The target is a PIN domain-containing protein from Kyrpidia spormannii.

Target sequence: MTRLWCLDTNVLVSGLVFQGPEQVLIRPLQHYREPILWFPTLESELQEVLARKFELTDVDWPSVFPRGTRMVVPEAPPDLIKQAIEDLRDPKDGPILAAARFYKADFLVTGDRDLLVLAPMEKTLRILTTKEVSCQNLGQDIACNHEIPPGPYNPSRRPADPQG

Starting binder sequence: MRRRPSRRTMRRLARRLLRRLGGPSSTVSRQLRRLRRPPPYPADPEDVRFAVEQVRAVLADPDASRSTIVFAMAGLLNRLDAMR

In silico complex, binder last:
């Protein structure tokens, strides 16, 4: 089964524009069409950052982020956003946490401590930093899984390239 | 084995993107300066291919916004710098 990814705004901006660990994560997802959860609050925050930091006001996401990479979904239900806010110190993270929970994402990749502190409490959602994804070889597993011709999904183990 | 796009190809694509923007301007220069960063490591051939594919998709879209063009150009130039 293809894994479902939720990436916060900073991870997306860094990985799409700059070279670095976020780009190493995002490149295989785009290439092998692993879905990245895409919802209104995420897109609004991304546009706000691009406008504020780079004076880019109207980026066309289908042109930048090919079809099959974005899983475009509605905002999570308001009641679930309210419930997510109750778990958080900062309510601004409510929509992303609620979306990750509601749509059953496998991973939420973030550097935000308010989200990371919840990782032990989540049963099925893995809340990780980009470094943790790299150290656990999750990005490399994605690449290895998608190098095989189409057919029944058959994940294979590959030697890890340790981060440290 | 897939071949990495050449530096000449990437420079040609960057010039085409600049032509779509109406040539050099102080606005485009400022936007690119904010989006350009020194590469932390040499270019991965797959990363270069992704940047080129993104740019070609943008060039094929006559309705691509100026912001989309600048964004794609910055990504291409960041990877071109890493090929040195």

All structures and binding effects here are model predictions, and experiments might show something different.

In the binder's second helix, R30 forms a salt bridge with target E55; in its third, E46 lies against target R27. Do R30L and E46R do anything to binding?

Prediction: Yes, they weaken it greatly. L30 only grazes E55, and R46 puts a positive charge beside R27. Both edits spoil a charge match, so either could be responsible. The starting binder remains the working design.

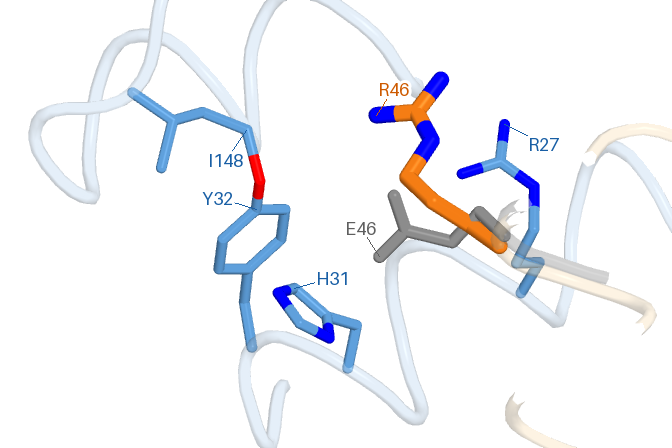
E46R near target R27 and H31, with the old side chain gray, the new one orange and target residues blue. Here and below, any dashes link polar atoms that lie close in one sampled model; the text goes by what most predictions agree on, which may be fewer bonds.

Binder L35, in helix 2, nestles against target V17, F54 and L56. E46 meets target R27, and loop residue D61 sits near the like-charged target D60. Does the L35T, E46N, D61H variant hold on more tightly?

Prediction: Seemingly not; its grip loosens sharply. T35 loses L56, N46 moves to target H31, and H61 brushes target S63. The binder shifts, breaking its D44 salt bridge to R27. Poorer hydrophobic coverage may contribute. The edits are dropped.

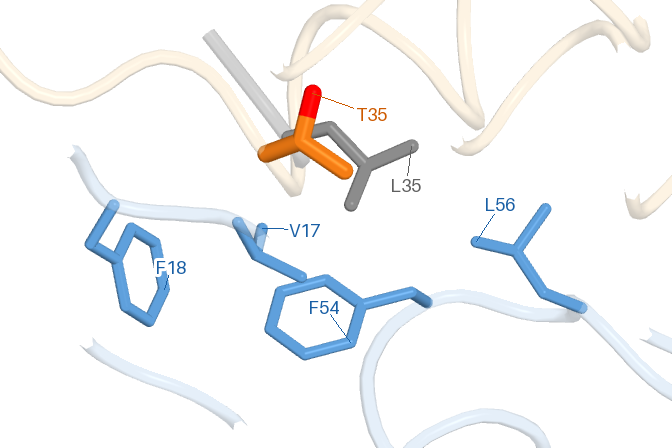
L35T with target V17, F54 and L56.

Binder P40, in the loop between helices 2 and 3, touches target Q19. Is P40E a neutral change for binding?

Prediction: No, it's beneficial. E40 forms a backbone-to-backbone hydrogen bond with Q19 and contacts target G20, while binder R79 also bonds to Q19. Unlike proline, glutamate has a backbone NH to donate, which may matter more than its charge. P40E joins the working design.

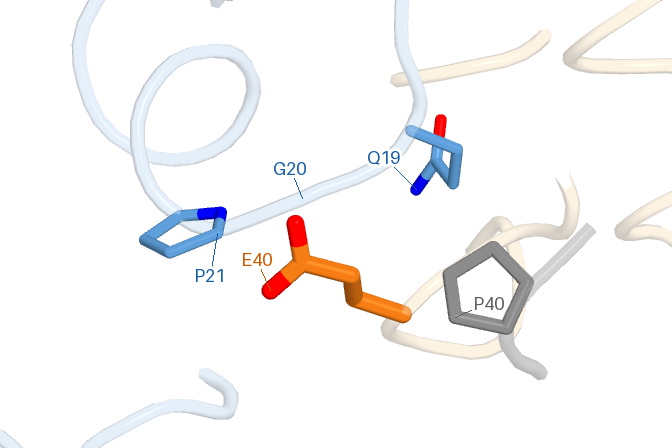
P40E with target Q19, G20 and P21.

Binder R30 pairs with target E55, L35 rests on target F54 and L56, and F50, in helix 3, lies along target Q23, R27 and Q30. Do R30K, L35Q and F50G affect binding?

Prediction: Yes, they weaken it severely, and the binder cannot be reliably placed. Lysine preserves the charge, so the lost hydrophobic side chains are likelier causes. None is kept.

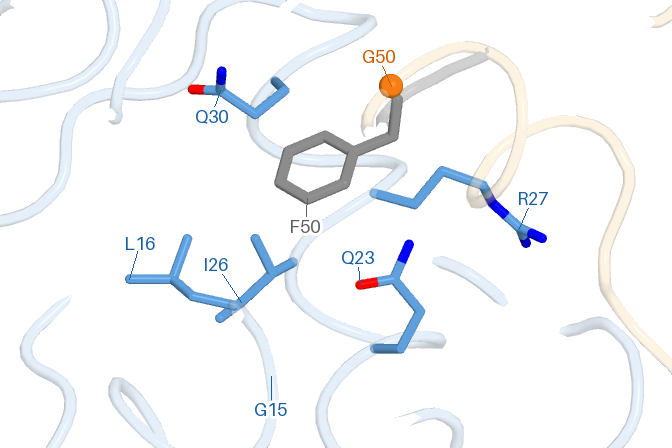
F50G laid onto the earlier pose, near target Q23, R27 and Q30.

Binder L35 covers target F54 and L56, loop residue R37 leans on target F18, and Q54, in helix 3, touches target V64 and bonds to its backbone. Does the L35A, R37L, Q54P variant grip more tightly?

Prediction: Seemingly not; it fares far worse, with no trustworthy placement. Alanine offers little hydrophobic surface, and proline may disrupt the helix. The working design stands.

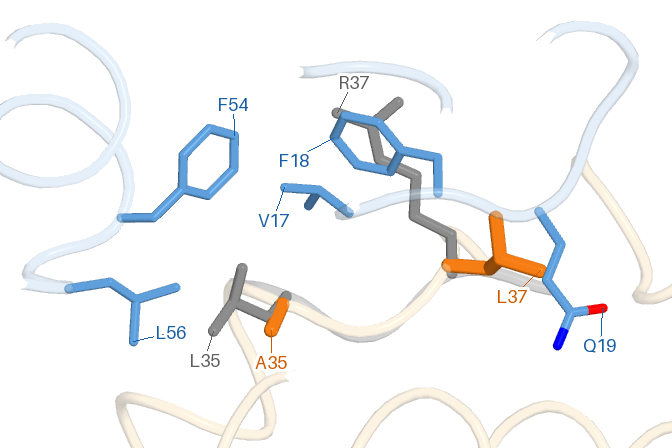
L35A and R37L with target V17, F18, F54 and L56.

Binder V28, in helix 2, has no lasting target contact, while G75, in helix 4, skims target L16 and V17. Are V28T and G75A neutral?

Prediction: No, together they're beneficial. Their own contacts are unchanged and do not explain the gain, though binder R34 and Y41 add hydrogen bonds to the backbone of target K53 and Q19, respectively. Alanine may steady the helix. Both edits carry forward.

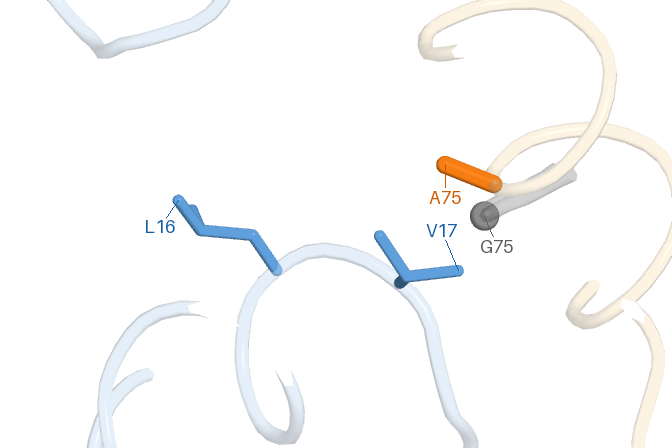
G75A beside target L16 and V17.

Binder E46 touches target R27 and hydrogen-bonds to target H31, while F50 lies against target Q30 and H31. Do E46K and F50R change binding?

Prediction: Yes, they weaken it greatly. K46 loses steady contact, although R50 bonds to Q30 and reaches target P66. Added positive charge near R27 is probably unwelcome. Both are discarded.

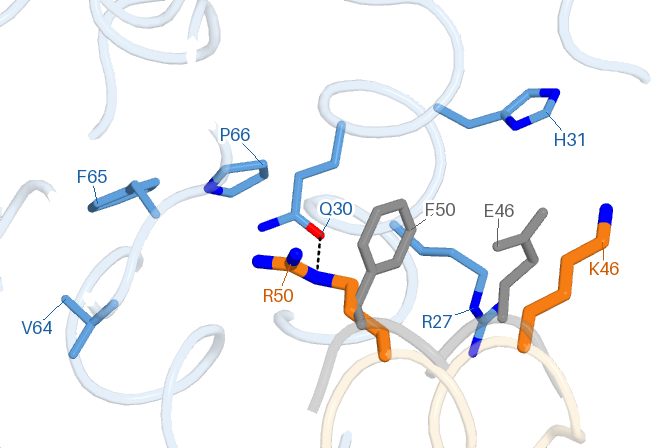
F50R and E46K near target R27, Q30, H31 and P66.

Binder loop residue A43 grazes target Q19. R79, in helix 4, hydrogen-bonds to Q19 and the backbone of target G15, V17 and F18. Does the A43V, R79L variant hold tighter?

Prediction: Seemingly not; its grip is much looser. V43 has no steady contact, and L79 only brushes Q19. Leucine's side chain cannot donate hydrogen bonds, the likeliest source of the loss. Neither edit stays.

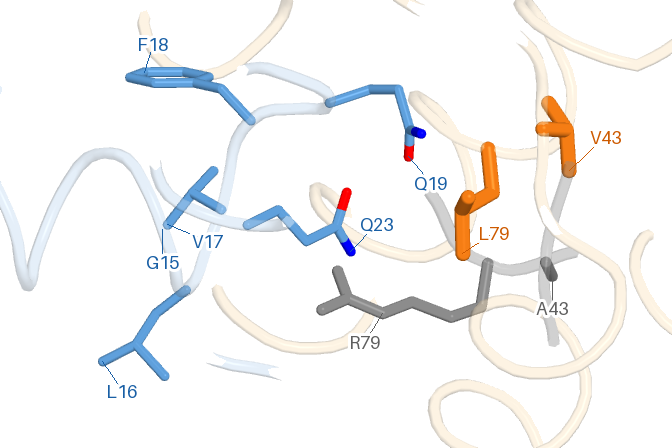
R79L and A43V with target G15 through Q19.

Binder A57, in helix 3, lightly touches target S63. Is A57S neutral?

Prediction: Yes, essentially neutral. Serine bonds to the S63 backbone, but this may merely replace a bond to water. The working design keeps alanine.

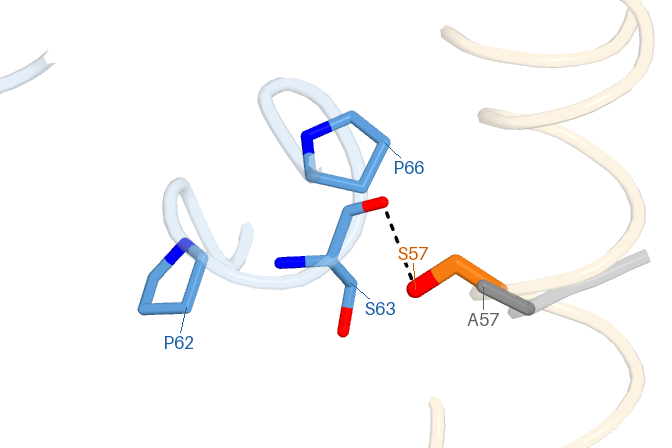
A57S near target P62, S63 and P66.

Binder loop residue S65 bonds to the backbone of target D58. In helix 4, F71 sits among target L16, V17, L50, L56, W61 and V64, and A74 skims V17. Do S65Y, F71Y and A74W do anything to binding?

Prediction: Yes, they weaken it drastically, leaving the binder's position uncertain. The larger side chains may crowd the interface, and Y71 would bring a hydroxyl into a hydrophobic pocket. All are dropped.

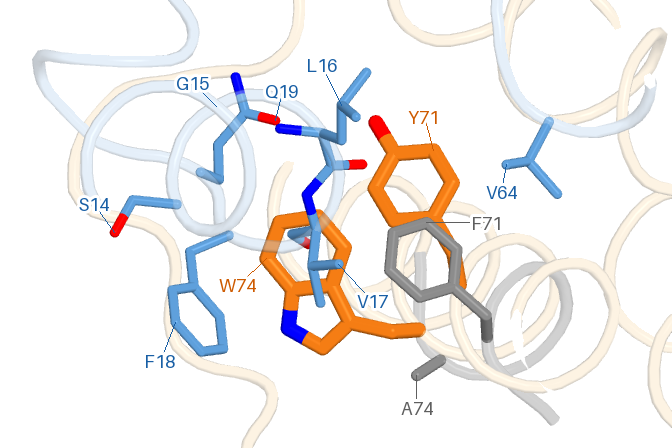
F71Y and A74W laid onto the earlier pose, near target L16, V17 and V64.

Binder D47, in helix 3, hydrogen-bonds to target Q19 and Q23 and forms a salt bridge with target R27. Does the D47T variant hold on more tightly?

Prediction: Seemingly not; its grip stays similar. Threonine retains the Q23 bond but loses Q19 and R27, suggesting that charge is dispensable here. D47T is not adopted.

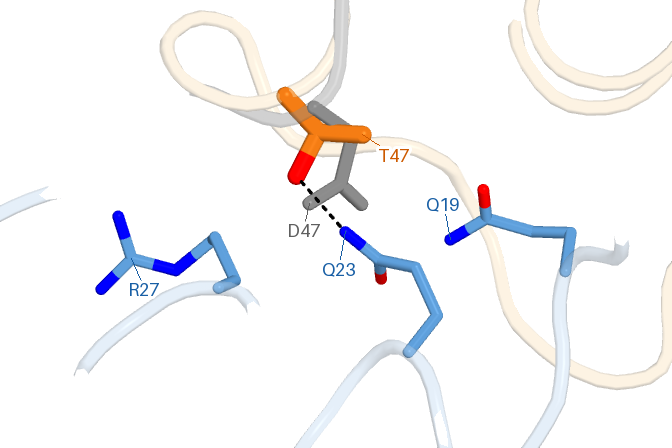
D47T with target Q19, Q23 and R27.

Binder R37 rests against target F18. Is R37Y a neutral change?

Prediction: No, it's detrimental. Tyrosine keeps F18 and reaches target R158, but binder E40 loses target G20, and P42 loses its backbone bond to target Q19. The ring may unsettle the binder's loop. Arginine stays.

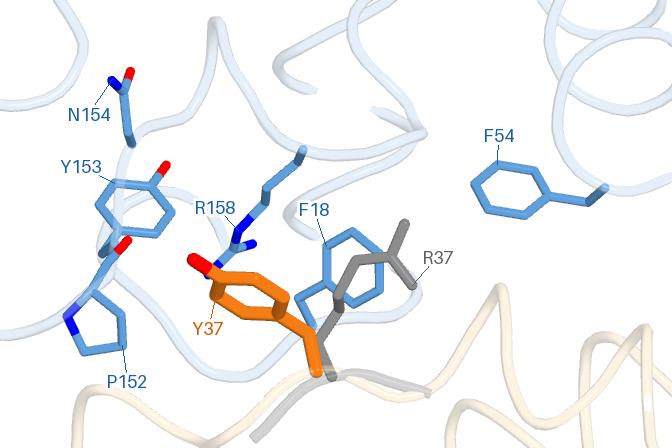
R37Y near target F18, F54 and R158.

Besides R37 on target F18, the binder has A57 grazing target S63 and A75 grazing target L16 and V17. Do R37Y, A57D and A75D together alter binding?

Prediction: Yes, they weaken it far more than R37Y alone. Y37 touches F18 and target Q19, neither aspartate makes steady contact, and the binder shifts. Charge beside hydrophobic L16 and V17 is a plausible cost. The set is dropped.

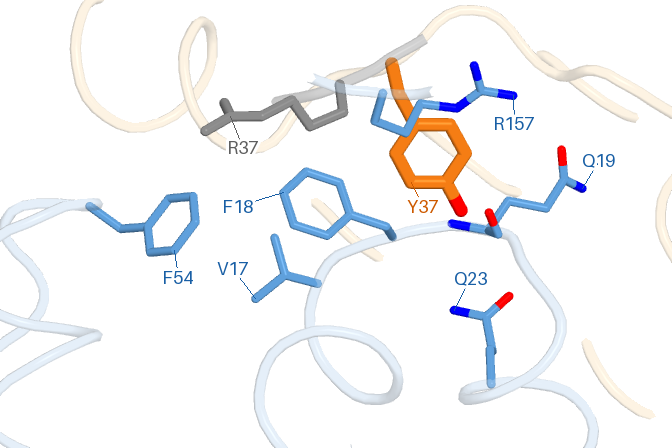
R37Y near target V17, F18 and Q19.

Binder loop residue D44 and nearby E46 both touch target R27, with E46 also bonding to target H31. V70, in helix 4, meets target L56. Does the D44W, E46Y, V70W variant grip more tightly?

Prediction: Seemingly not; it does far worse, and no dependable arrangement emerges. Lost negative charge near R27 or added bulk could be to blame. The working design is unchanged.

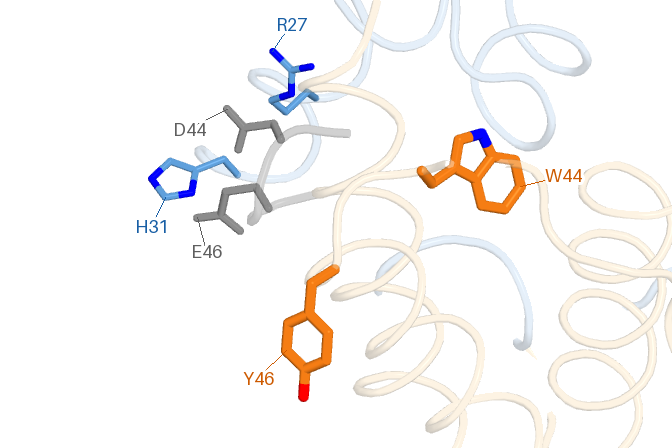
E46Y and D44W laid onto the earlier pose, near target R27 and H31.

Binder R34, in helix 2, bonds to the target K53 backbone, touches F54 and pairs with E55. In helix 4, N78 bonds to the target V17 backbone, and R79 to the stretch from G15 to Q19. Are R34I, N78S and R79Y neutral?

Prediction: No, they're highly detrimental, and the binding mode becomes unclear. Replacing these polar side chains probably removes important anchors. None is retained.

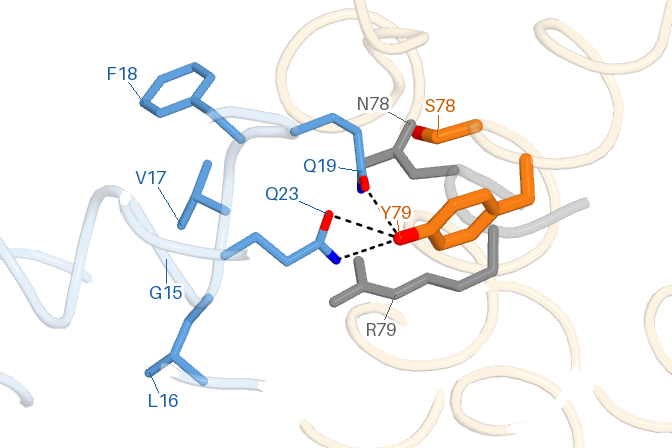
R79Y and N78S with target G15 through Q19.

Binder D47 engages target Q19, Q23 and R27, Q54 touches target V64, and D61 sits near target D60. Do D47S, Q54M and D61N do anything to binding?

Prediction: Yes, they strengthen it. S47 keeps only the Q19 bond, M54 lies against V64, and N61 hydrogen-bonds to D60. Relieved repulsion and a more hydrophobic partner for V64 may both help, though no edit is tested alone. All three join the working design.

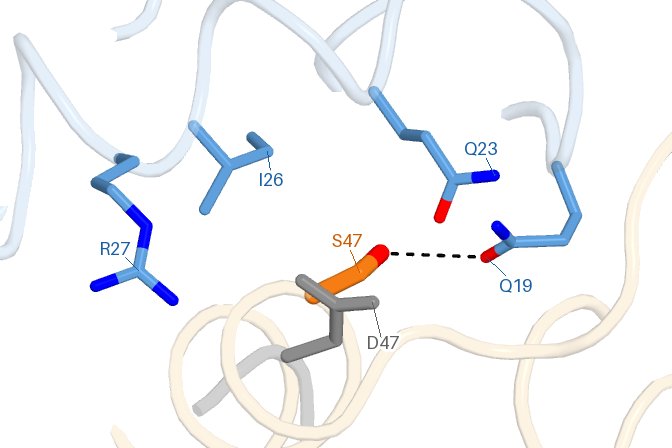
D47S with target Q19, Q23 and R27.

This last design is the best overall and is predicted to bind far better than the start. It carries V28T, P40E, D47S, Q54M, D61N and G75A.

Final binder sequence: MRRRPSRRTMRRLARRLLRRLGGPSSTTSRQLRRLRRPPEYPADPESVRFAVEMVRAVLANPDASRSTIVFAMAALLNRLDAMR

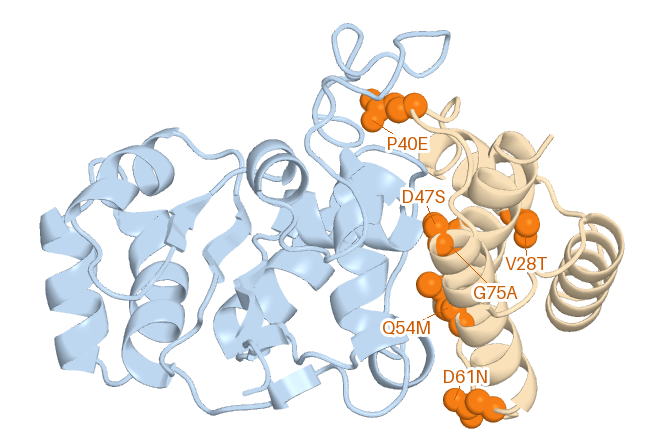
The final complex, with the target pale blue, the binder pale orange and side chains that differ from the start as orange spheres.

The predictions favor hydrophobic cover for the target patch around L16, V17, L50, F54, L56 and V64, supplied by binder L35, M54, V70 and F71, with F50 reaching target L16 and I26. The target stretch from G15 to Q19 wants hydrogen-bond partners: binder N78, R79 and the backbone at 40 and 41. Around these, the predictions favor arginine at binder 30 and 34 near target E55, glutamate at 46 facing target R27, and asparagine at 61 beside target D60. Binder 47 tolerates small, uncharged polar residues.

They disfavor tyrosine at binder 37. With less certainty, because these edits came in groups, they also argue against smaller or polar residues at 35 and 50, positive charge at 46, losing R79, and bulk or charge where helix 4 meets the hydrophobic patch.